The binder covered a patch made mostly of loops, with a short stretch of helix along one side, on a bacterial zinc ABC transporter substrate-binding protein.

Target sequence: MIPHRLAEARMRYLNKHCLMILIVFFISPINIEKVNAAPNGKLKVVTTLPVLKNLAEEIGGDKVQVEALADPHEDPHFVQPRPTLMKRGREADAFIEIGLQLELWTENLINGSGNLKIQKGQPGLIIASTNVPTLELPQSLSREWGDVHPYGNPHIWLDPINAKQITENIANGFKAIDQANAAYYEQRLAAFHHKIDDALFGADLVREIGGSKLTRLARQGKLLEYLKTRNLDDKLGGWLKKAEPLAGLKIISYHKTWVYFAQRFGFTIPLELEEKPGIEPSARHRDRVIETMKAQNIKTILVEQFYKRTAADYIAEQTGARVVVVPIDVGSNASTPTYFDLIDYLIASLLP

The starting design was an 82-residue minibinder: MYYFFDPNDPDVKRLRRELEEYLRREGGNDKELEKRILELIKKSKHPAKMYYLFRFLKYLERKQGGDARRAIREFFRIFGLE

Structure prediction before any mutation:
Amino acid sequence: MIPHRLAEARMRYLNKHCLMILIVFFISPINIEKVNAAPNGKLKVVTTLPVLKNLAEEIGGDKVQVEALADPHEDPHFVQPRPTLMKRGREADAFIEIGLQLELWTENLINGSGNLKIQKGQPGLIIASTNVPTLELPQSLSREWGDVHPYGNPHIWLDPINAKQITENIANGFKAIDQANAAYYEQRLAAFHHKIDDALFGADLVREIGGSKLTRLARQGKLLEYLKTRNLDDKLGGWLKKAEPLAGLKIISYHKTWVYFAQRFGFTIPLELEEKPGIEPSARHRDRVIETMKAQNIKTILVEQFYKRTAADYIAEQTGARVVVVPIDVGSNASTPTYFDLIDYLIASLLP
Amino acid sequence: MYYFFDPNDPDVKRLRRELEEYLRREGGNDKELEKRILELIKKSKHPAKMYYLFRFLKYLERKQGGDARRAIREFFRIFGLE
Repeated sequence: MIPHRLAEARMRYLNKHCLMILIVFFISPINIEKVNAAPNGKLKVVTTLPVLKNLAEEIGGDKVQVEALADPHEDPHFVQPRPTLMKRGREADAFIEIGLQLELWTENLINGSGNLKIQKGQPGLIIASTNVPTLELPQSLSREWGDVHPYGNPHIWLDPINAKQITENIANGFKAIDQANAAYYEQRLAAFHHKIDDALFGADLVREIGGSKLTRLARQGKLLEYLKTRNLDDKLGGWLKKAEPLAGLKIISYHKTWVYFAQRFGFTIPLELEEKPGIEPSARHRDRVIETMKAQNIKTILVEQFYKRTAADYIAEQTGARVVVVPIDVGSNASTPTYFDLIDYLIASLLP
Repeated sequence: MYYFFDPNDPDVKRLRRELEEYLRREGGNDKELEKRILELIKKSKHPAKMYYLFRFLKYLERKQGGDARRAIREFFRIFGLE
């Protein structure tokens, strides 16, 4: 028979050990979260556009913490100054922007941040447009209006092939500033490129020809000819297959946003509603658009969601055209949480 | 707080004066103001920078439901122009 005092001592000893075990278990989940947020755990990455945030997260995975400065519902050319923008720039390990003078608001933020890691020429400043072939290089006449993209149209992310180059630039920047994780970033880059290739060309073509060759052929404008010559055109899948009804169409847009998307998916934009950058269409310009749409049998007016529909609705009423309102960025609505969802949404919205 | 342009730039001061004059007038003509701003930009030392300020003003006007007067006041607040 065990004495009462010995049984009480064992119970108190066991209770102390049980309490310590419970404390350890509660502390362990908290410690796991602290490890994930530890000072050396993640790169602090700042991007201009939400699409760059999404792409940076694809490449950086759990090694990065990413914040976008621009609102996905707003025009990315114009970001209002906020105290938090300067703080984000000052604290960043990397800063990612499109470039091509899309984000003229970043120059003062970067230069004034006092953050040496993200200055021009530093590996922490990642220019997403690096090595992207650009469209709409200005003639001297376009500089007459003062809306200058001297290196080409900046809406490069709207071609999925350009998104591959953008992610390569991001991965190269991350490797340069975080060499210990270089293999991790390279593995994620390869996986993302494969996902884009499958989404754009279809898995069957990617398996038969390879994503790198398909991408080169597409960028050269030789893909469809190559496929027809080899009797492989029936294996085309993905976005290019889904977007086939767009090929050869003519579409009116509001702003010069769509040149890369239109070139990739085979339609053209003969005129924009925006008469000059920042200027709503005059009555004369609206008449010109109506005449063009009737003469060329144009049935679609594409409007970025942050523009007013007034002119587009009037023109649509006069021509029988439909008005298609779309986002240009990731996270603009519940249907566009990722880059893949954005491209899906844009194609689906334009299909007849 | 400024992070784009120098408010002491003579061309920025000319733009500010045009916008202040528009605000003083009752029933100002928005298209006439637009023409005057575009002529000012053509004559400026740095037309591309001045045109960006004009586009920013037009962006603010769009956000204000086409209210040019509210847009001009917000523009002054954002860029610290006096």

The binder's third helix lay across the target loops bearing Phe78, Trp145 and Pro277, while its N-terminal loop reached the target helix at Asn108. All structures and effects on binding here were computed, with nothing measured. Each round made replacements in the parent sequence, meaning the best design up to that point.

Round 1 combined R55G and R62L in the third helix. Arg55 had rested against target Phe78 and Pro277. Arg62 had formed a salt bridge with target Asp75, hydrogen bonded to the Phe306 backbone and leaned on Tyr307. Predicted binding favored the parent sequence by a wide margin. The variant could not be placed reliably on the target. Glycine removes a side chain and tends to loosen helices, and leucine cannot pair with aspartate, so either might have been responsible.

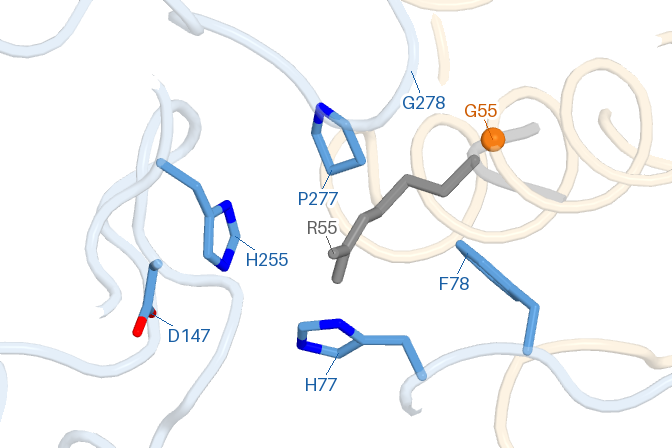
R55G near target Phe78 and Pro277, with the old side chain gray, the new one orange and target residues blue. In every panel, a dashed line is a polar contact in that particular model; the text counts only contacts that most of the models share.

Round 2 tried F56M and R70K. Phe56, in the third helix, had packed against target Phe78 and Gln80, while Arg70, in the fourth, had no lasting target contact. The pair was predicted to lower affinity sharply, and no dependable binding arrangement emerged. I suspected the loss of the flat ring, though F56M was not tested alone.

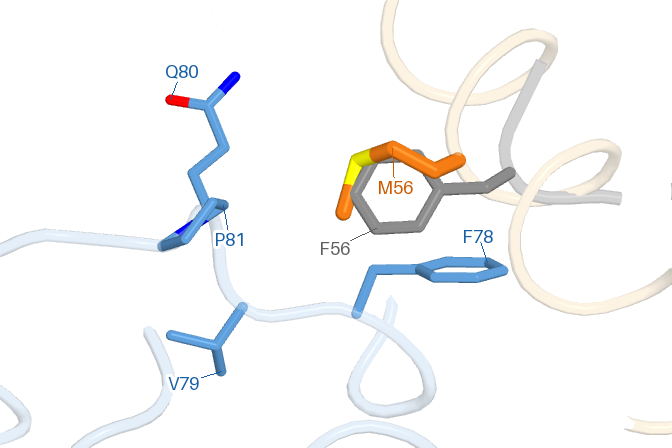
F56M beside target Phe78 and Gln80.

Round 3 changed the same ring by itself, with F56D. This variant was expected to bind far more weakly than the parent sequence, and its placement was uncertain. A short, charged side chain was probably a poor cover for the nonpolar face of target Phe78.

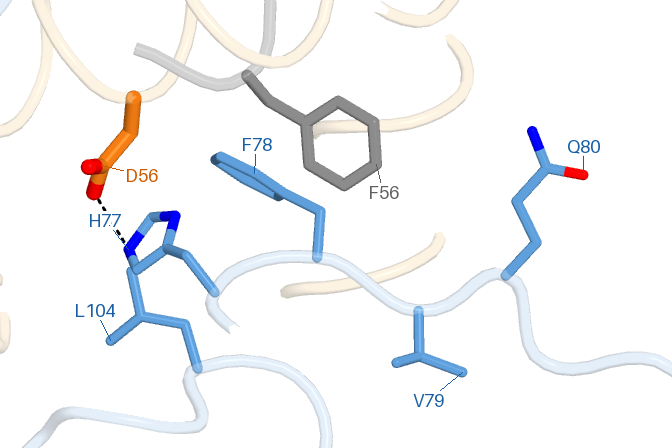
F56D with target Phe78, Gln80 and Leu104.

Round 4 paired F5Y with R62A. Phe5, in the N-terminal loop, had only grazed target Asn108, whereas Arg62 held the salt bridge to target Asp75. The predicted advantage went heavily to the parent sequence. No trustworthy complex was obtained. Alanine can make none of arginine's polar side-chain interactions, a plausible cause, although F5Y may have contributed.

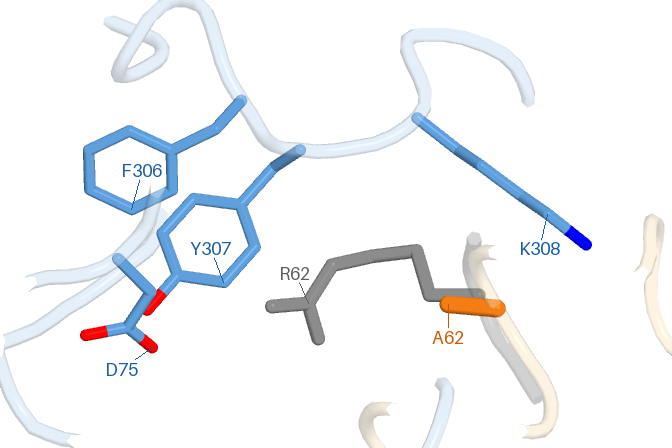
R62A facing target Asp75, Phe306 and Tyr307.

Round 5 returned to the ring against target Phe78 and Gln80, with F56R. It came out as strongly affinity-lowering in the prediction, again without a credible bound position. Both charges had now fared badly here, suggesting a need for an uncharged, probably aromatic group.

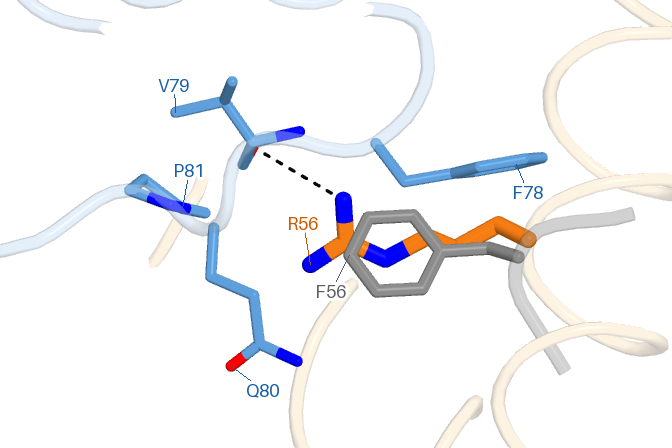
F56R next to target Phe78 and Gln80.

Round 6 made M1A and K63T. The binder's Met1 had brushed target Pro81 and Met86, and Lys63, in the third helix, had brushed target Glu74 and Gln80. Set against the parent sequence, the variant was predicted to bind more weakly. Its position was unresolved, and such faint original contacts did not explain the loss.

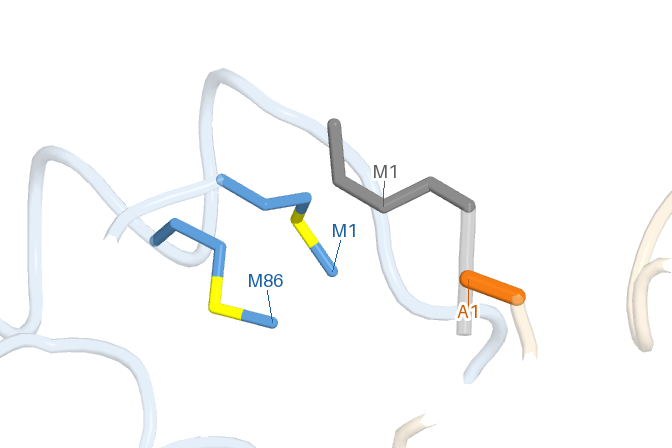
The binder's M1A near the target's own Met1 and Met86.

Round 7 put R55W in place of the arginine lying on target Phe78 and Pro277. In computed binding, the advantage went to the variant. Trp55 kept both contacts and added target His77, Leu104 and His255. Binder Tyr52 left target Phe78 and gained hydrogen bonds to Gln101 and the Val148 backbone, while binder Phe4 and Ile78 each lost a contact. The broad indole probably filled this ring-lined site better than a flexible, charged chain. R55W was carried forward.

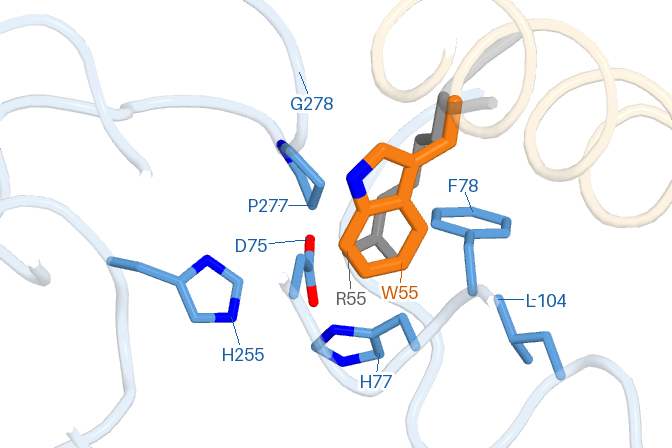
R55W among target His77, Phe78, Leu104, His255 and Pro277.

Round 8 tested Y3M and F4H in the N-terminal loop. By then Tyr3 only skimmed target Leu104 and Asn108, and Phe4 sat on Leu104. The pair was predicted to leave affinity about unchanged. Met3 packed against target Leu104 and made a backbone hydrogen bond to Asn108, while His4 hydrogen bonded to target Glu107. This looked like an even trade of contacts, and the parent sequence stayed.

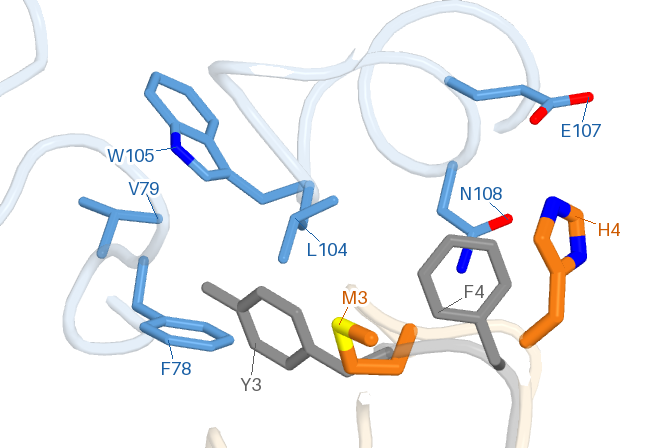
Y3M and F4H near target Leu104, Glu107 and Asn108.

Round 9 was Y52K, in the third helix. Tyr52 had packed against target Leu104 and Val148, with hydrogen bonds to Gln101 and the Val148 backbone. Variant and parent sequence were expected to bind about equally. Lys52 kept all but the backbone bond, and binder Tyr51 picked up target Gly146. Lysine's long carbon chain and polar tip apparently did much of tyrosine's job, but it was not adopted.

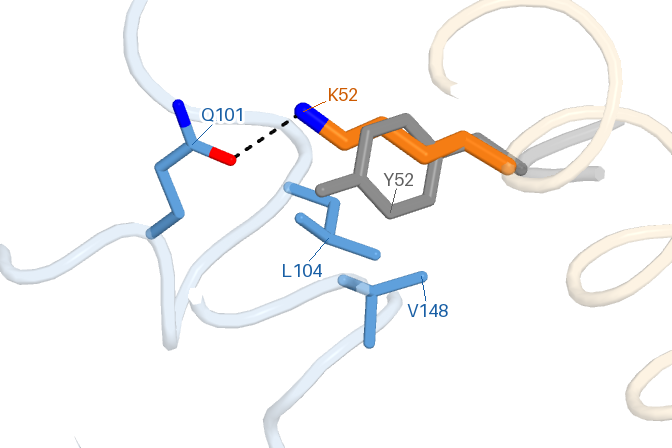
Y52K with target Gln101, Leu104 and Val148.

Round 10 brought Y2W and E34Q. Tyr2 had made a backbone hydrogen bond to target Asn108, and Glu34, in the second helix, had lightly touched target Gly278 and Ile279. The prediction favored the variant. Trp2 spread over target Pro81, Trp105 and Asn108, while Gln34 remained marginal. Binder Pro47 also gained target Trp145, and Tyr51 gained Gly146. The larger ring seemed the likelier contributor, though the two were never separated. Both were kept.

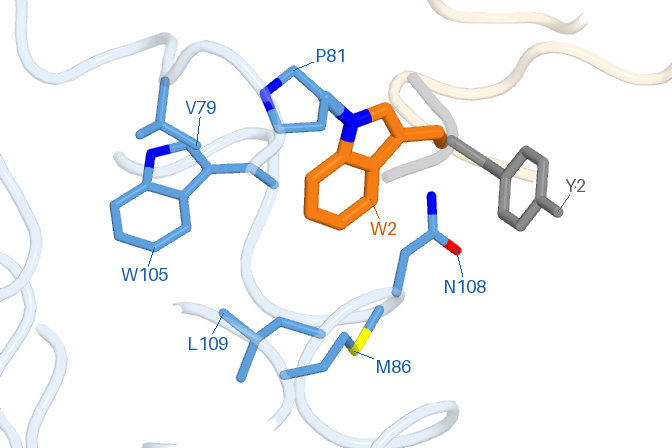
Y2W beside target Pro81, Trp105 and Asn108.

Round 11 combined F4I and F56W. Phe4 now had no persistent target contact, and Phe56 lay against target Phe78. Together they were predicted to lower affinity. Trp56 reached target Phe78, Val79 and Gln80, and Ile4 grazed Leu104 and Glu107. However, binder Trp2 lost target Pro81 and Asn108, and Tyr3 lost Phe78. Disturbance of the N-terminal loop may have outweighed the added packing.

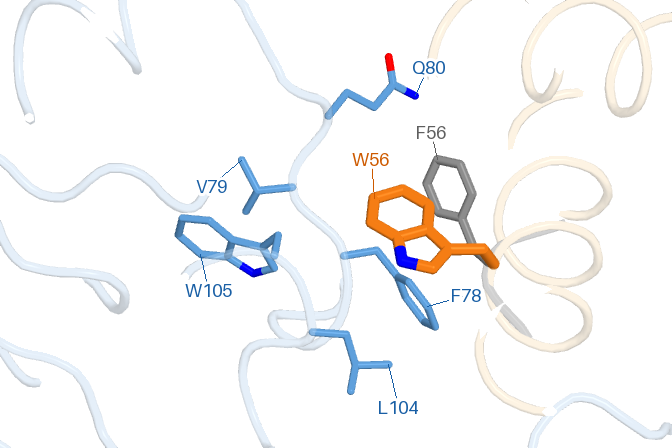
F56W with target Phe78, Val79 and Gln80.

Round 12 made A48P in the third helix, where alanine had just reached target Arg143. The variant was modelled as binding more weakly than the parent sequence. Pro48 held no steady contact, and binder Trp2 traded its packing on target Trp105 and Asn108 for a backbone hydrogen bond to Asn108. Proline restricts the backbone and may have shifted how the helix sat.

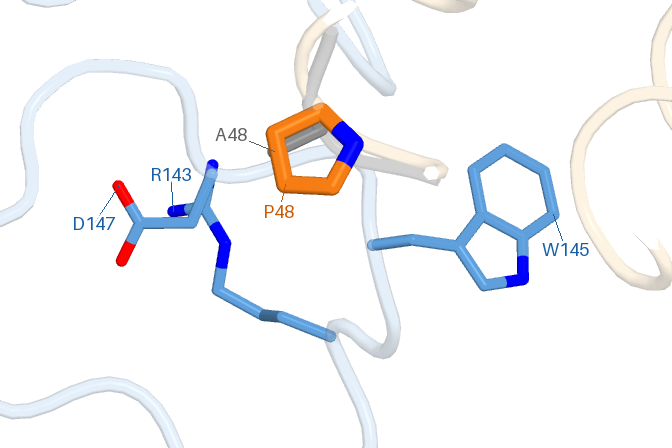
A48P near target Arg143, Trp145 and Asp147.

Round 13 tried P47A and Y59F, both in the third helix. Pro47 had rested on target Trp145, and Tyr59 on target Phe78. The parent sequence had the predicted advantage. Ala47 lost its contact, while Phe59 kept target Phe78 and added Val79. Proline rings stack well on tryptophan, so that loss could have mattered, as could the missing tyrosine hydroxyl.

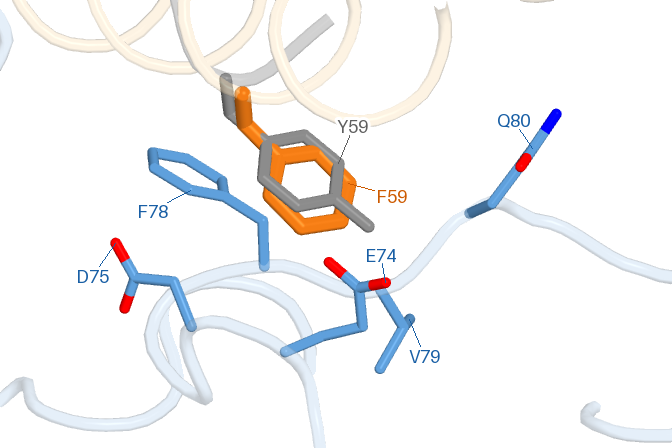
Y59F beside target Asp75, Phe78 and Val79.

Round 14 paired F4R with R62K. Phe4 lacked a stable target contact, while Arg62 engaged target Asp75, Phe306 and Tyr307. The calculation marked the pair as severely affinity-lowering. Lys62 retained only the hydrogen bond to the target Phe306 backbone, and Arg4 barely reached Glu107. The binder shifted, and its Tyr3 lost target Val79, Leu104 and Trp105. Charge alone may not substitute for arginine's forked guanidinium group, though F4R clouded that reading.

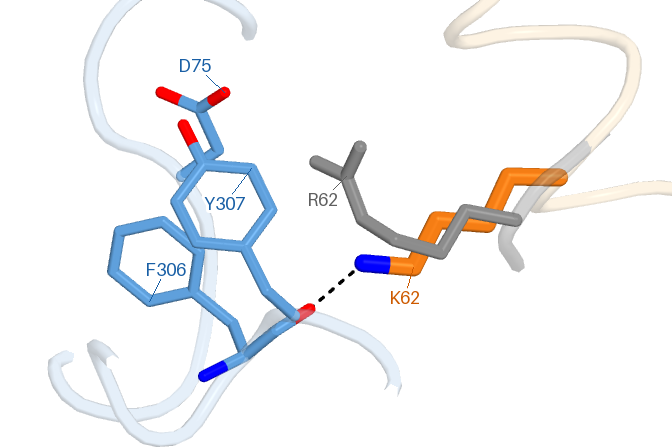
R62K facing target Asp75, Phe306 and Tyr307.

Round 15 tested L38F and L60M. Leu38, in the second helix, had packed against target Trp145 and Ile279, and Leu60, in the third, had skimmed target Gln80. The variant was expected to bind much more weakly than the parent sequence. It could not be positioned with confidence. A rigid ring might have crowded the space leucine occupied, but either replacement could also have upset the binder's own packing.

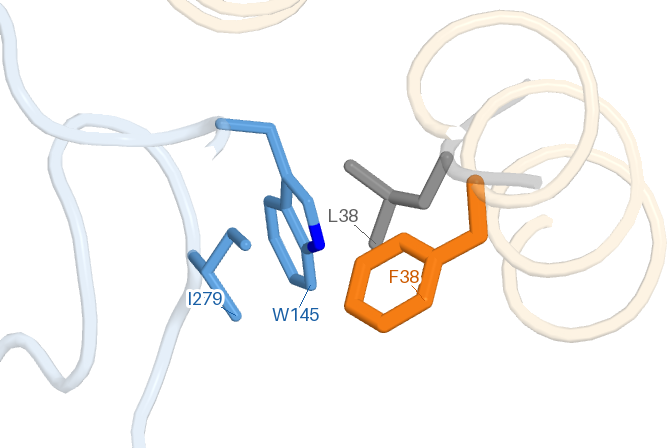
L38F near target Trp145 and Ile279, with the variant overlaid on the parent sequence's pose.

Round 16 combined R14K with F56W. Arg14, in the first helix, had no regular target contact, and Phe56 lay on target Phe78. Predicted binding favored the variant. Lys14 likewise made no steady contact, but Trp56 packed against target Phe78, Gln80 and Leu104 and hydrogen bonded to the Leu104 backbone. Binder Tyr3 moved from target Phe78 and Val79 to Gln101 and Glu107. Indole offers an NH donor that phenylalanine lacks, which may have helped. That bond had not appeared in round 11, so the accompanying replacement seemed to matter. Both changes joined the parent sequence.

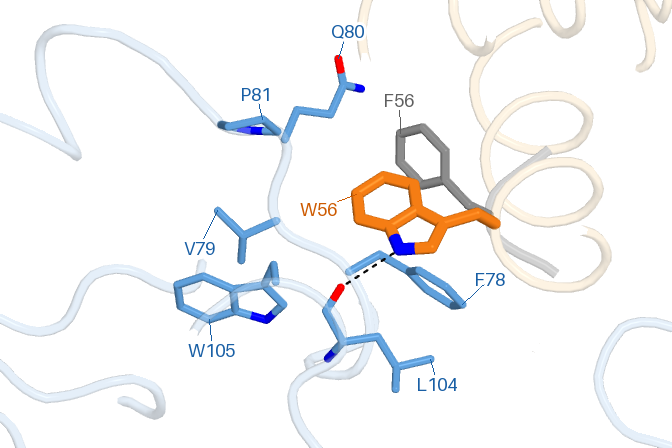
F56W among target Phe78, Gln80 and Leu104.

Round 17 made K42R and A48L. Lys42, in the second helix, had lain against target Trp145, and Ala48 had grazed target Asp147. The pair was predicted to enhance affinity. Leu48 packed against target Trp145, Val148 and Pro150, and Arg42 made a backbone hydrogen bond to target Arg143. Binder Trp55 gained target His149, while Leu38 and Ile41 lost Trp145. Leucine plausibly filled a nonpolar space that neither alanine nor proline had, though its effect was not isolated. Both were retained.

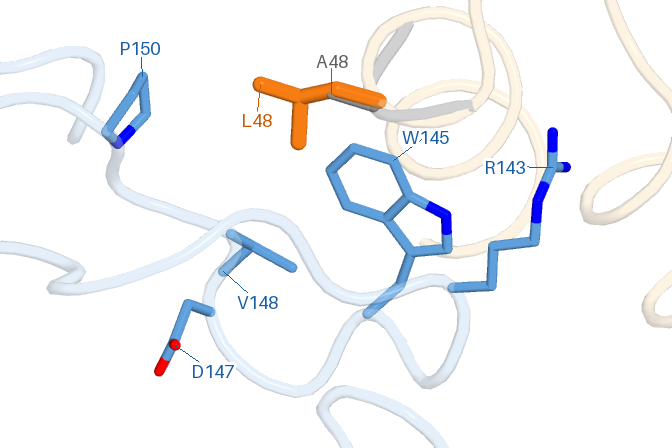
A48L with target Trp145, Val148 and Pro150.

The best design overall carried Y2W, R14K, E34Q, K42R, A48L, R55W and F56W. It had a confidently modelled interface and was predicted to bind far better than the starting design.

Final sequence: MWYFFDPNDPDVKKLRRELEEYLRREGGNDKELQKRILELIRKSKHPLKMYYLFWWLKYLERKQGGDARRAIREFFRIFGLE

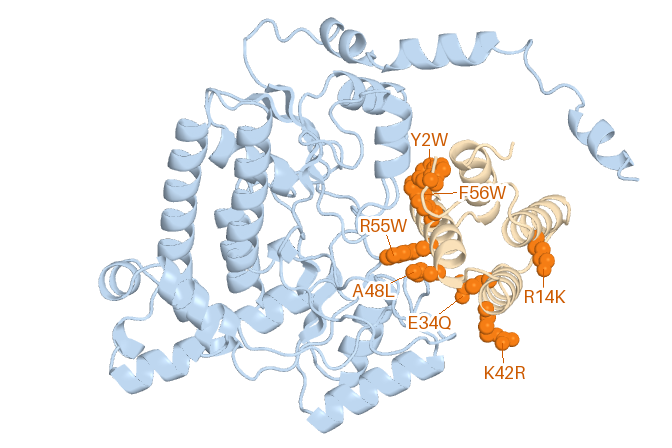
The final complex, with the target pale blue, the binder pale orange and side chains that differ from the start as orange spheres.

For this target, the predictions favored an aromatic third helix over the region around target Phe78 and Leu104. Tryptophan at binder position 55 had the clearest support, since it helped on its own. Position 56 preferred an aromatic ring, with tryptophan's benefit depending on context. Position 52 accepted either tyrosine or lysine, both able to pack while hydrogen bonding to target Gln101.

Around that center, the evidence came mostly from paired replacements. The favored designs had arginine at binder position 62 for target Asp75 and the Phe306 backbone, proline at 47 and leucine at 48 against target Trp145, and tryptophan at 2 over target Pro81 and Trp105. The predictions argued against a charge at binder position 56 or proline at 48. Less directly, they discouraged glycine at 55, the L38F and L60M pair, and giving up Arg62, even for lysine.